# An antibody Fv against a Brachybacterium polyketide cyclase

The most distinctive residue of this site on the Brachybacterium polyketide cyclase is a loop valine, a hydrophobic knob among acidic side chains. The binder modelled around it is an antibody Fv.

Target sequence: MTAPRLQLVHPVDAPPAIVWEVLTDIAGTPQVLTGVERVELLTDGPYAEGTRWRETRTMLGRSATMELEVAETEPLHRTVIRSAVGKIGYRTVFTLRELVDGDTELRLENVADLPPRGGLRGLGDEVSGRIGLAASKPTMAQDLTDIAAAAARRAR

Starting design: VH: QVQLQQPGAELVKPGTSMKLSCKASGYTFTDAVIHWVKQRPGQGLEWIGMIIPEFDRIKYNENFKSKATLTVDKSSSTAYMQFSSLTSEDSAVYYCVREIYNDEHNVYIMDYWGQGTTLTVSS VL: DIVLTQSPASLAVSLGQRATISCRASESLIYKGYDYLHWYQQKPGQPPKLLIFRASTLESGIPVRFSGSGSRTDFTLTINPVEADDVATYYCHQSRKSPRTFGSGTKLEIK

Predicted structure:
């Protein structure tokens, strides 16, 4: 079953290398992303395919923890992060393209894979609501803004 | 057919401000960058700056930062350059120029120039 | 700023002969394996028209008698054979660094 796709684009005042550093510094995420309370790395070594972490977000007074994993990665160009809660999977694709001025176009695509039957009903209301809020357009737009701001600061 | 429509001529008095227009057609306006270039006889071509319409992202030649303001109106596919306080040194032909990503060669190229506006600043 | 020095400032060439126009950059124009030097033709009363991009790639619709060569700092536009329609001023342009800059131009005339 094909799930809805959300795509957002944000310019960043930094070259792709610096944007990549911000994107792949998982331990630094609480200092970059609004609403991320803490991060627990579950794997050792550098950012690579198979890197996993838990991310706790506080949104609208509620906390949720998700487990995330790097599914695919191409340094400086593209990285795919997946998460799952129960039987529902999400893929978040970040793509970096160099703009005409040497700075970066950062693209985020988010796709949810829903079970054919039951959908979010099988997860319970609290889990379903937290997944929906975390994958919401306002939340992902804020994440892009935060990444862009952090990369711009680092590039100065 | 790609077009960048510019007024042919403008005559203005020193000390006024003026807004030059560049109306694009024949392509998706937000797919390309718009540059502005000044040409005076004997001085060749000078790059004023560029704007990326999708993001309202602007870069200026330092020499023009206090003289020109670049904007776009995406709903009308029109780029603008506004002058602050014109002088006779601003008399020139002004071109808007499209720069677009060429997928075949994976490069940005300046592939189309408007016809230019001849600006005359005369007291 | 990157300075582009064109030579000669003008030249006169007989129909059917070769014209050679030089552009020298004050620093290398190489970025990620390519030279970001471009050539434009400007006929009287007209805007500039792209001929060649990235030193040697011919723009679609431009006759093959136009060619570009060179690398790093030294570049050449060659017109062979020269035709009457080629009477124009030719400019080199660099997109390697901001601010974008142009050569001073080379005026081609027919003898």
């Amino acid at each position: 079953m094909t799930a809805p796709r959300l795509q957002l684009v944000h310019p960043v005042d930094a070259p792709p290398a610096i944007v990549w550093e911000v994107l792949t510094d998982i331990a630094g995420t609480p200092q970059v992303l609004t609403g991320v309370e803490r991060v627990e790395l579950l794997t050792d070594g550098p950012y690579a395919e198979g890197t996993r972490w838990r991310e706790t977000r506080t949104m609208l007074g509620r906390s949720a923890t998700m487990e995330l994993e790097v599914a695919e990665t191409e340094p400086l160009h593209r990285t795919v992060i997946r998460s799952a809660v129960g039987k529902i999977g999400y893929r978040t694709v970040f793509t970096l393209r160099e703009l005409v001025d040497g700075d970066t176009e950062l693209r985020l695509e988010n796709v949810a894979d829903l079970p054919p039957r039951g959908g979010l009903r099988g997860l319970g209301d609290e889990v379903s609501g937290r997944i929906g809020l975390a994958a919401s357009k306002p939340t992902m737009a804020q994440d892009l803004t935060d990444i862009a701001a952090a990369a711009a600061r680092r590039a100065r | 057919q790609v077009q960048l429509q510019q007024p042919g001529a403008e005559l203005v008095k020193p000390g006024t401000s003026m807004k030059l227009s560049c109306k694009a057609s024949g392509y998706t306006f937000t797919d390309a960058v718009i540059h502005w270039v000044k040409q005076r006889p004997g001085q060749g071509l000078e790059w004023i700056g560029m704007i990326i319409p999708e993001f309202d992202r602007i870069k200026y030649n330092e020499n023009f930062k206090s003289k020109a303001t670049l904007t776009v109106d995406k709903s009308s596919s029109t780029a603008y350059m506004q002058f602050s306080s014109l002088t006779s040194e601003d008399s020139a032909v002004y071109y808007c120029v499209r720069e677009i990503y060429n997928d075949e060669h994976n490069v940005y190229i300046m592939d189309y120039w408007g016809q230019g506006t001849t600006l005359t600043v005369s007291s | 700023d990157i300075v582009l020095t064109q030579s000669p400032a003008s030249l006169a060439v007989s129909l059917g002969q070769r014209a050679t126009i030089s552009c020298r950059a004050s620093e290398s124009l190489i970025y990620k394996g390519y030279d970001y030097l471009h050539w434009y033709q400007q006929k009287p009363g007209q805007p500039p028209k792209l001929l060649i991009f990235r030193a040697s790639t011919l723009e679609s619709g431009i006759p093959v008698r136009f060619s570009g060569s060179g690398s790093r700092t030294d570049f050449t536009l060659t017109i062979n054979p020269v035709e009457a329609d080629d009477v124009a001023t030719y400019y080199c342009h660099q997109s390697r660094k901001s601010p974008r800059t142009f050569g001073s131009g080379t005026k081609l005339e027919i003898k």

Structures and effects alike are computed rather than measured, with each effect drawn from a comparison of predicted interfaces. Numbering is sequential along each chain, and residues not marked VH or VL belong to the target.

That valine, V100, is surrounded at the start by VH V33, VH M50, VH I52 and VH Y108. VH F55 lies against the strand residues V9 and P11, while VH R57 forms salt bridges with D13, D101 and D103. E98 takes a hydrogen bond from VL Y31 and pairs with VL K32.

## CDR-H2 and the target's strands

Round 1 changes E to K at position 54 of VH, and the predicted effect is positive. The glutamate sits close to the like-charged E105, whereas lysine forms a salt bridge with it. Turning repulsion into attraction probably outweighs the lysine's nearness to R107. This design becomes the running best.

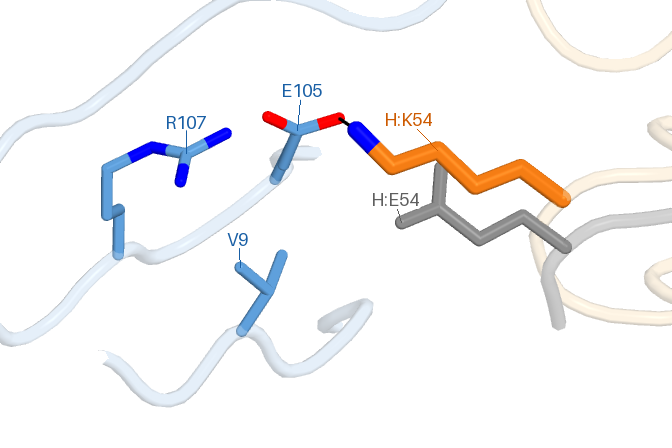
E to K at VH position 54 near V9, E105 and R107, with the old side chain gray, the new one orange and target residues blue. These views use one predicted model apiece and draw its polar contacts as dashes; some don't hold up in repeat predictions, and the text doesn't count them.

## The aromatic contacts and the surroundings of V100

Round 2 makes three VH substitutions: F to L at position 55, Y to I at 101 and Y to L at 108. The predicted effect is strongly negative, and no reliable pose emerges. In the running best, VH F55 covers V9, P11 and E105, VH Y108 covers L99 and V100, and VH Y101 has no consistent partner. Leucines may be too small to replace the contacting rings.

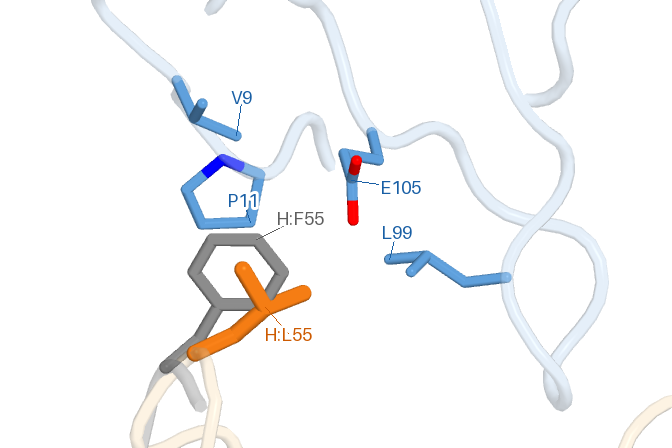
F to L at VH position 55, overlaid on the earlier pose, with V9, P11, L99 and E105.

Round 3 tries Y to K at position 108 of VH alone, with a strongly negative predicted effect. Without this CDR-H3 ring against L99 and V100, the Fv cannot be placed with confidence. A flexible, charged side chain presumably makes a poor cover for that hydrophobic pair, even with acids nearby.

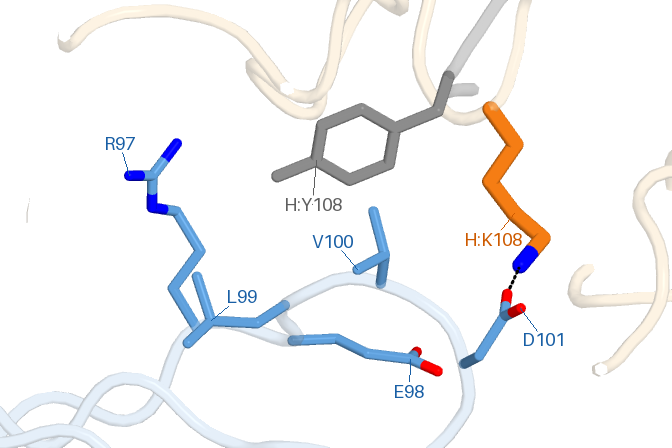
Y to K at VH position 108, with target residues R97 through D101.

Round 4 combines F to L at position 55 and Y to D at 101 in VH with Y to R at 31 in VL. The predicted effect is strongly negative. The rings that meet P11 and E98 both go, and an acid is added against an acidic site, but the pose is too uncertain to apportion blame.

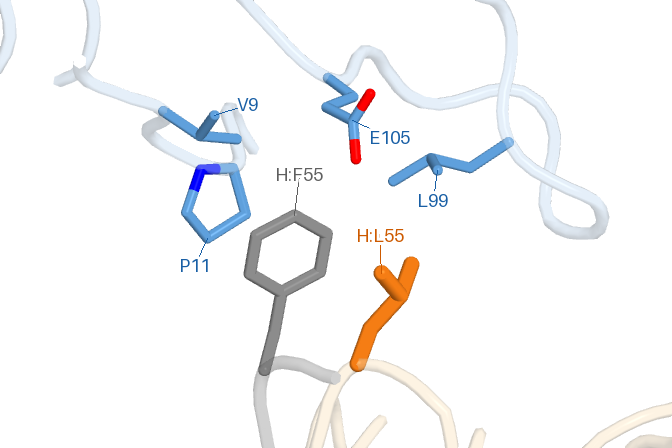
F to L at VH position 55, with V9, P11, L99 and E105.

In round 5, VH takes V to F at position 33, K to R at 54 and E to V at 99, for a large negative predicted effect. VH V33 and VH E99 both touch V100 in the running best, so a phenylalanine might crowd the knob. Arginine keeps the charge that faces E105, though no trustworthy pose shows whether it pairs.

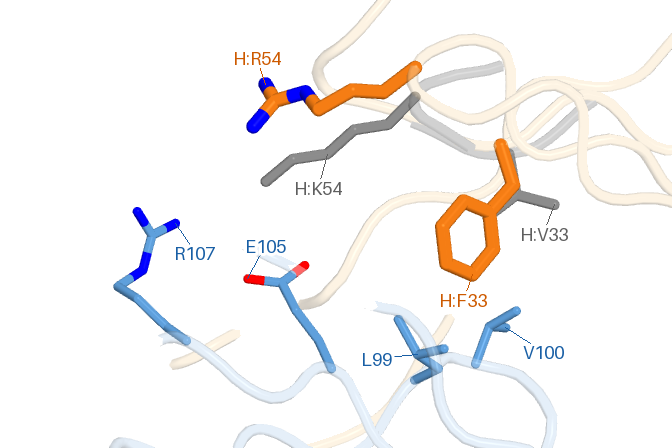
K to R at VH position 54 and V to F at 33, overlaid on the earlier pose, with L99, V100, E105 and R107.

Round 6 changes F to M at position 55, E to F at 99 and Y to F at 108, all in VH. Its predicted effect is strongly negative, and the docking is unresolved. Contacts with V9, P11 and V100 are altered together, and hydrophobic character alone seems insufficient to preserve the fit.

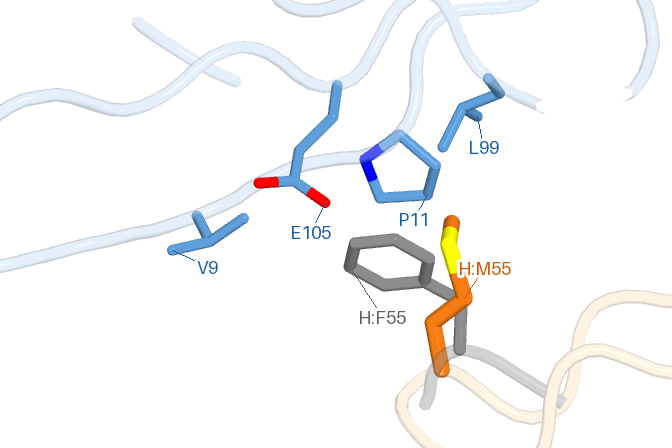
F to M at VH position 55, overlaid on the earlier pose, with V9, P11, L99 and E105.

Round 7 brings F to Q at position 55 and Y to S at 108 in VH, plus Y to S at 31 in VL. Again the predicted effect is strongly negative, with no dependable pose. These smaller polar groups probably cannot supply the broad faces that the rings lay on P11, V100 and E98.

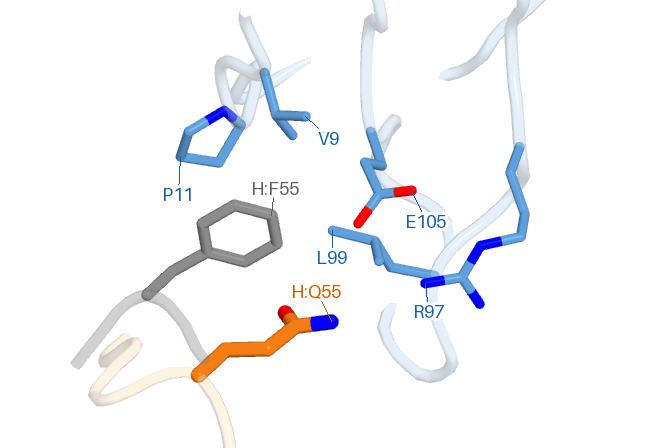
F to Q at VH position 55, with V9, P11, R97, L99 and E105.

## CDR-H2, CDR-L1 and the acidic rim

Round 8 joins K to I at position 54 and F to Y at 55 in VH with Y to K at 31 in VL. The predicted effect is strongly negative. VH I54 loses the salt bridge to E105, while VH Y55 hydrogen-bonds to that glutamate but leaves V9. VL K31 trades packing and a hydrogen bond on E98 for a salt bridge. The new polar contacts apparently fail to repay the losses.

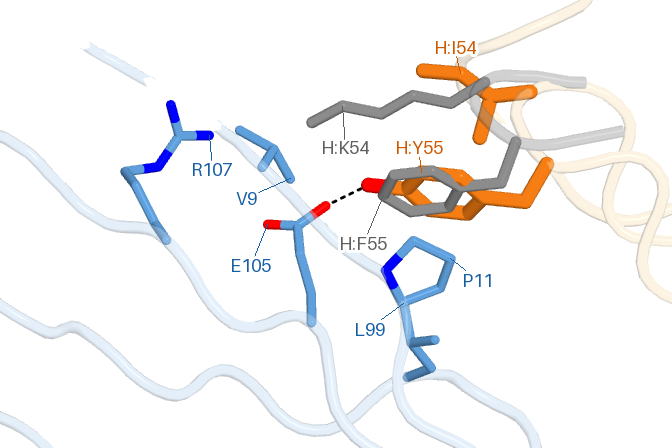
F to Y at VH position 55 and K to I at 54, with V9, P11, E105 and R107.

For round 9, the substitutions are F to W at position 55 and R to I at 57 in VH, and Y to L at 31 in VL. The predicted effect is strongly negative, leaving the placement uncertain. Isoleucine cannot balance the charges of D13, D101 and D103, and a leucine side chain cannot hydrogen-bond to E98, so either loss could contribute.

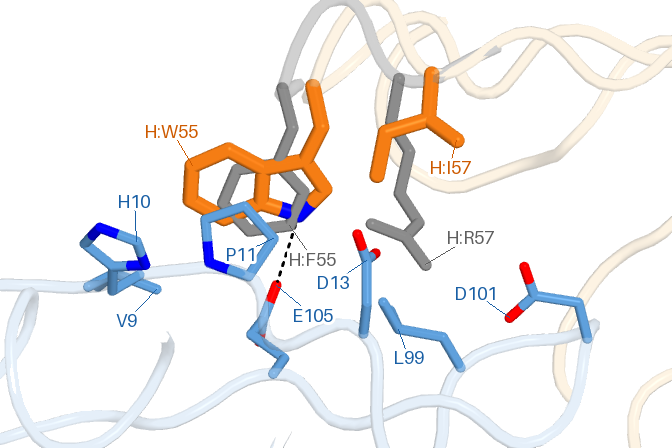
F to W at VH position 55 and R to I at 57, with V9, P11, D13, D101 and E105.

Round 10 changes K to H at position 54, F to W at 55 and Y to L at 108 in VH, with a strongly negative predicted effect. No convincing complex forms in the model. Mostly uncharged histidine is a doubtful partner for E105, tryptophan may be too bulky over V9 and P11, and V100 loses an aromatic neighbor.

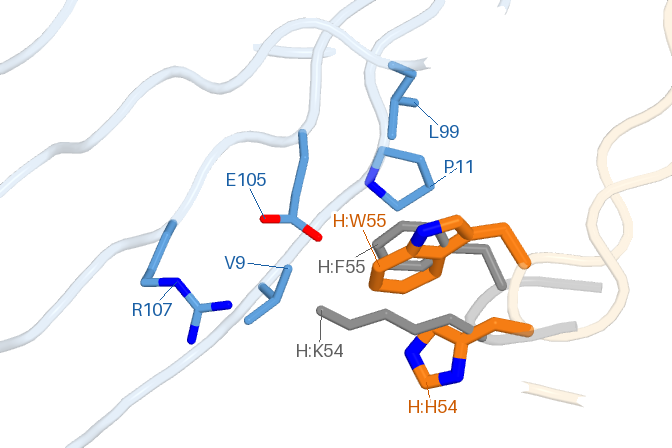
F to W at VH position 55 and K to H at 54, with V9, P11, E105 and R107.

Round 11 combines R to Y at position 57 and E to S at 99 in VH with Y to R at 31 in VL. The predicted effect is negative. VH Y57 rests on P11 and hydrogen-bonds to D103, giving up the arginine's salt bridges. VH S99 no longer reaches V100, and VL R31 lies against D101 instead of E98. VH K59 picks up a salt bridge with D13, which may partly compensate.

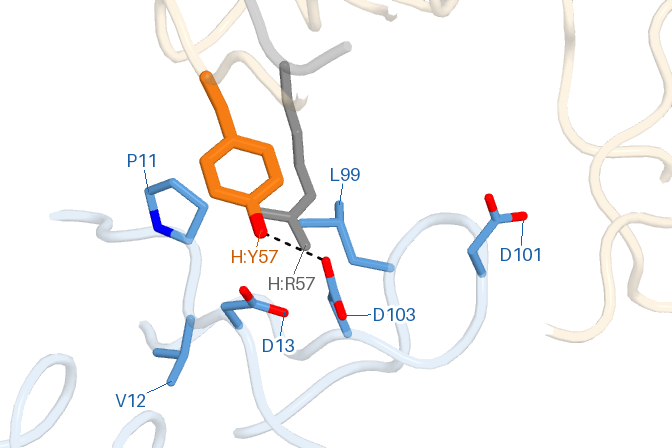
R to Y at VH position 57, with P11, D13, D101 and D103.

Round 12 isolates F to Y at position 55 of VH, and the predicted effect is negative. The ring still meets V9, P11 and E105, and adds a hydrogen bond to E105, so the contacts do not explain the decline. Stripping water from the hydroxyl may cost more than the bond returns.

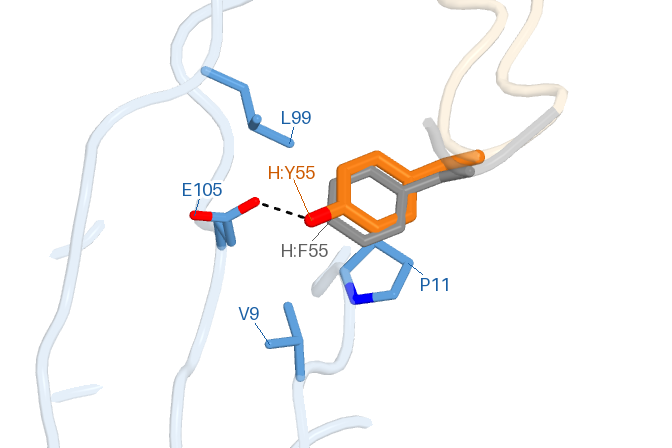
F to Y at VH position 55, with V9, P11, L99 and E105.

## The aspartate cluster and the edges of the interface

Round 13 tries Y to L at position 36 of VL. The predicted effect is neutral, and the running best stays. Neither side chain steadily touches the target. Elsewhere, VH F55 gains contact with H10 and L99, and VH I52 with L99. These gains may be offset as VH M50 leaves D101, VH R57 loses its bridge to D103 and VH E99 leaves V100.

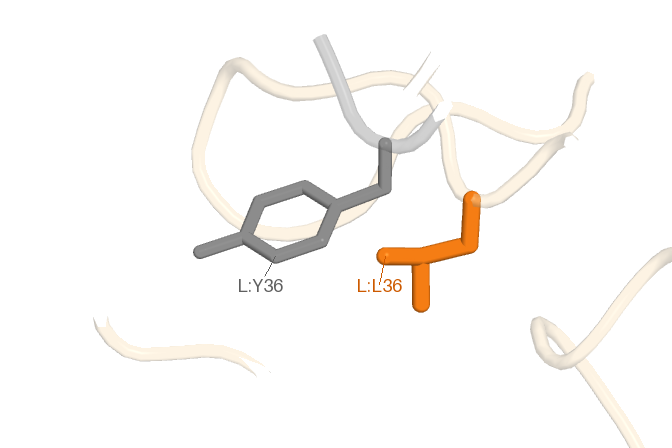
Y to L at VL position 36, with no target residue near enough to draw.

Round 14 brings R to K at position 57 of VH, with D to N at 35 and S to F at 98 in VL. The predicted effect is positive, and all three carry forward. VH K57 keeps the bridges to D13, D101 and D103 and also packs against D103. In CDR-L3, VL F98 reaches D101, where serine had no stable contact, and elsewhere VH F55 adds L99. VL N35 has no regular partner but removes a negative charge, which may suit this acidic site. The credit cannot be divided.

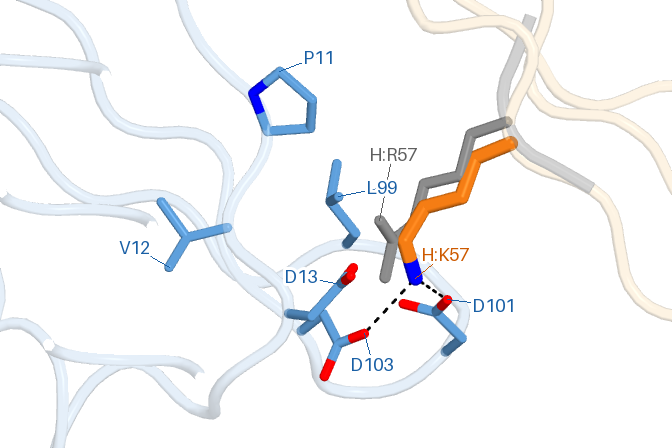
R to K at VH position 57, with P11, D13, D101 and D103.

In round 15, I to V at position 30 of VL has essentially no predicted effect and is not kept. Neither residue holds a target contact, although neighboring VL Y31 does.

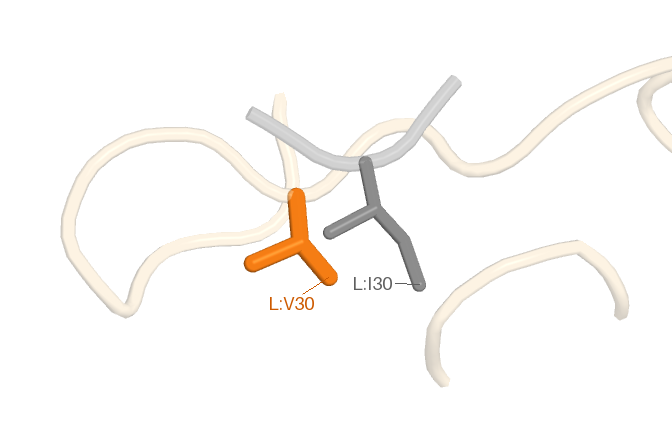
I to V at VL position 30, with no target residue in drawing range.

Round 16 changes I to V at position 100 of VH, and the predicted effect is neutral. This CDR-H3 position lacks a lasting contact before and after, so one methyl group probably matters little. Isoleucine stays.

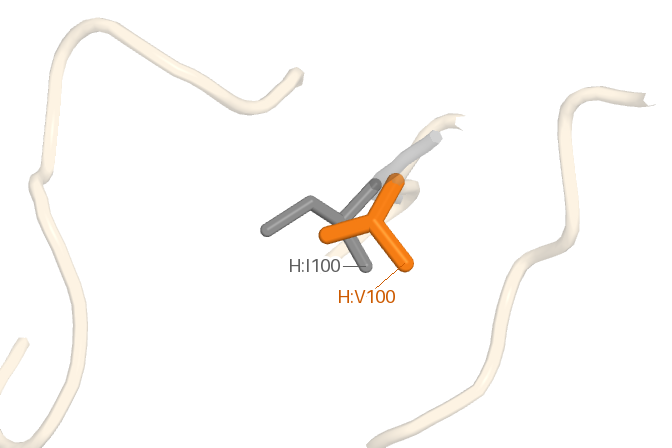
I to V at VH position 100, with no target residue close enough to show.

Round 17 combines P to V at position 53 and Y to F at 101 in VH with Y to L at 36 in VL. The predicted effect is positive, and all three are kept. VH F101 now just grazes R97, while the other two positions still lack steady contacts. That hardly explains the gain, which might come from subtle changes in loop shape.

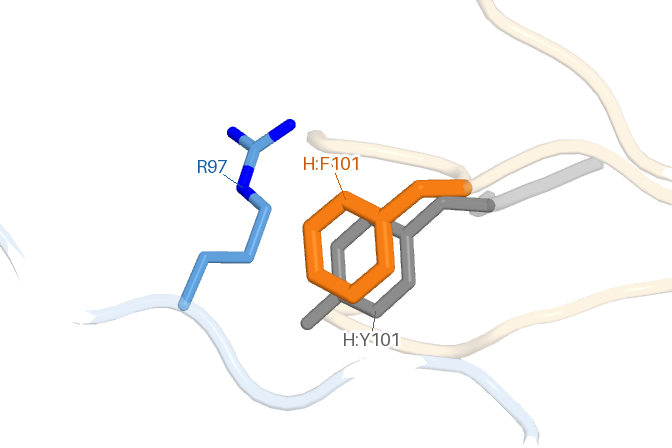
Y to F at VH position 101, with R97.

## The whole interface

The round 17 design is the overall best: VH: QVQLQQPGAELVKPGTSMKLSCKASGYTFTDAVIHWVKQRPGQGLEWIGMIIVKFDKIKYNENFKSKATLTVDKSSSTAYMQFSSLTSEDSAVYYCVREIFNDEHNVYIMDYWGQGTTLTVSS VL: DIVLTQSPASLAVSLGQRATISCRASESLIYKGYNLLHWYQQKPGQPPKLLIFRASTLESGIPVRFSGSGSRTDFTLTINPVEADDVATYYCHQSRKFPRTFGSGTKLEIK

It carries V53, K54, K57 and F101 in VH, and N35, L36 and F98 in VL. Relative to the start, the predicted effect is strongly positive, and the interface is modelled with confidence.

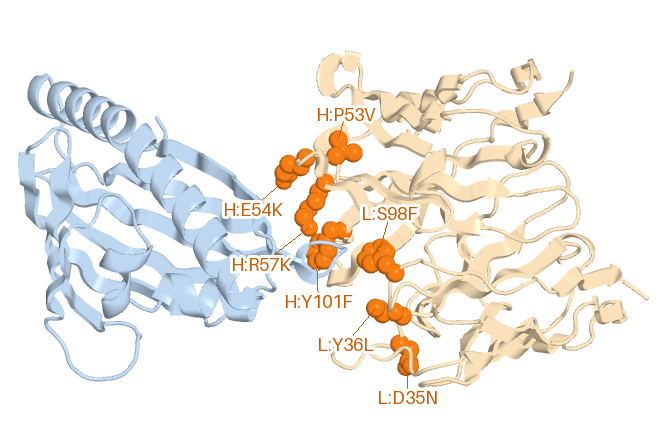
The final complex, with the target pale blue, the binder pale orange and side chains that differ from the start as orange spheres.

The predictions favor a close hydrophobic fit around L99 and V100, supplied by VH V33, VH M50, VH I52 and the ring of VH Y108. At VH position 55 they prefer phenylalanine, spread over V9, H10, P11, L99 and E105, even to tyrosine. Around this core they favor positive charge: VH K54 facing E105 and VH K57 among D13, D101 and D103. VL Y31 and VL K32 hold E98, and VL F98 rests on D101.

They disfavor an acid facing E105, a hydroxyl on the ring at VH position 55 and lysine at VH position 108. Replacing several contacting side chains at once also fares consistently poorly, even when new hydrogen bonds or salt bridges appear.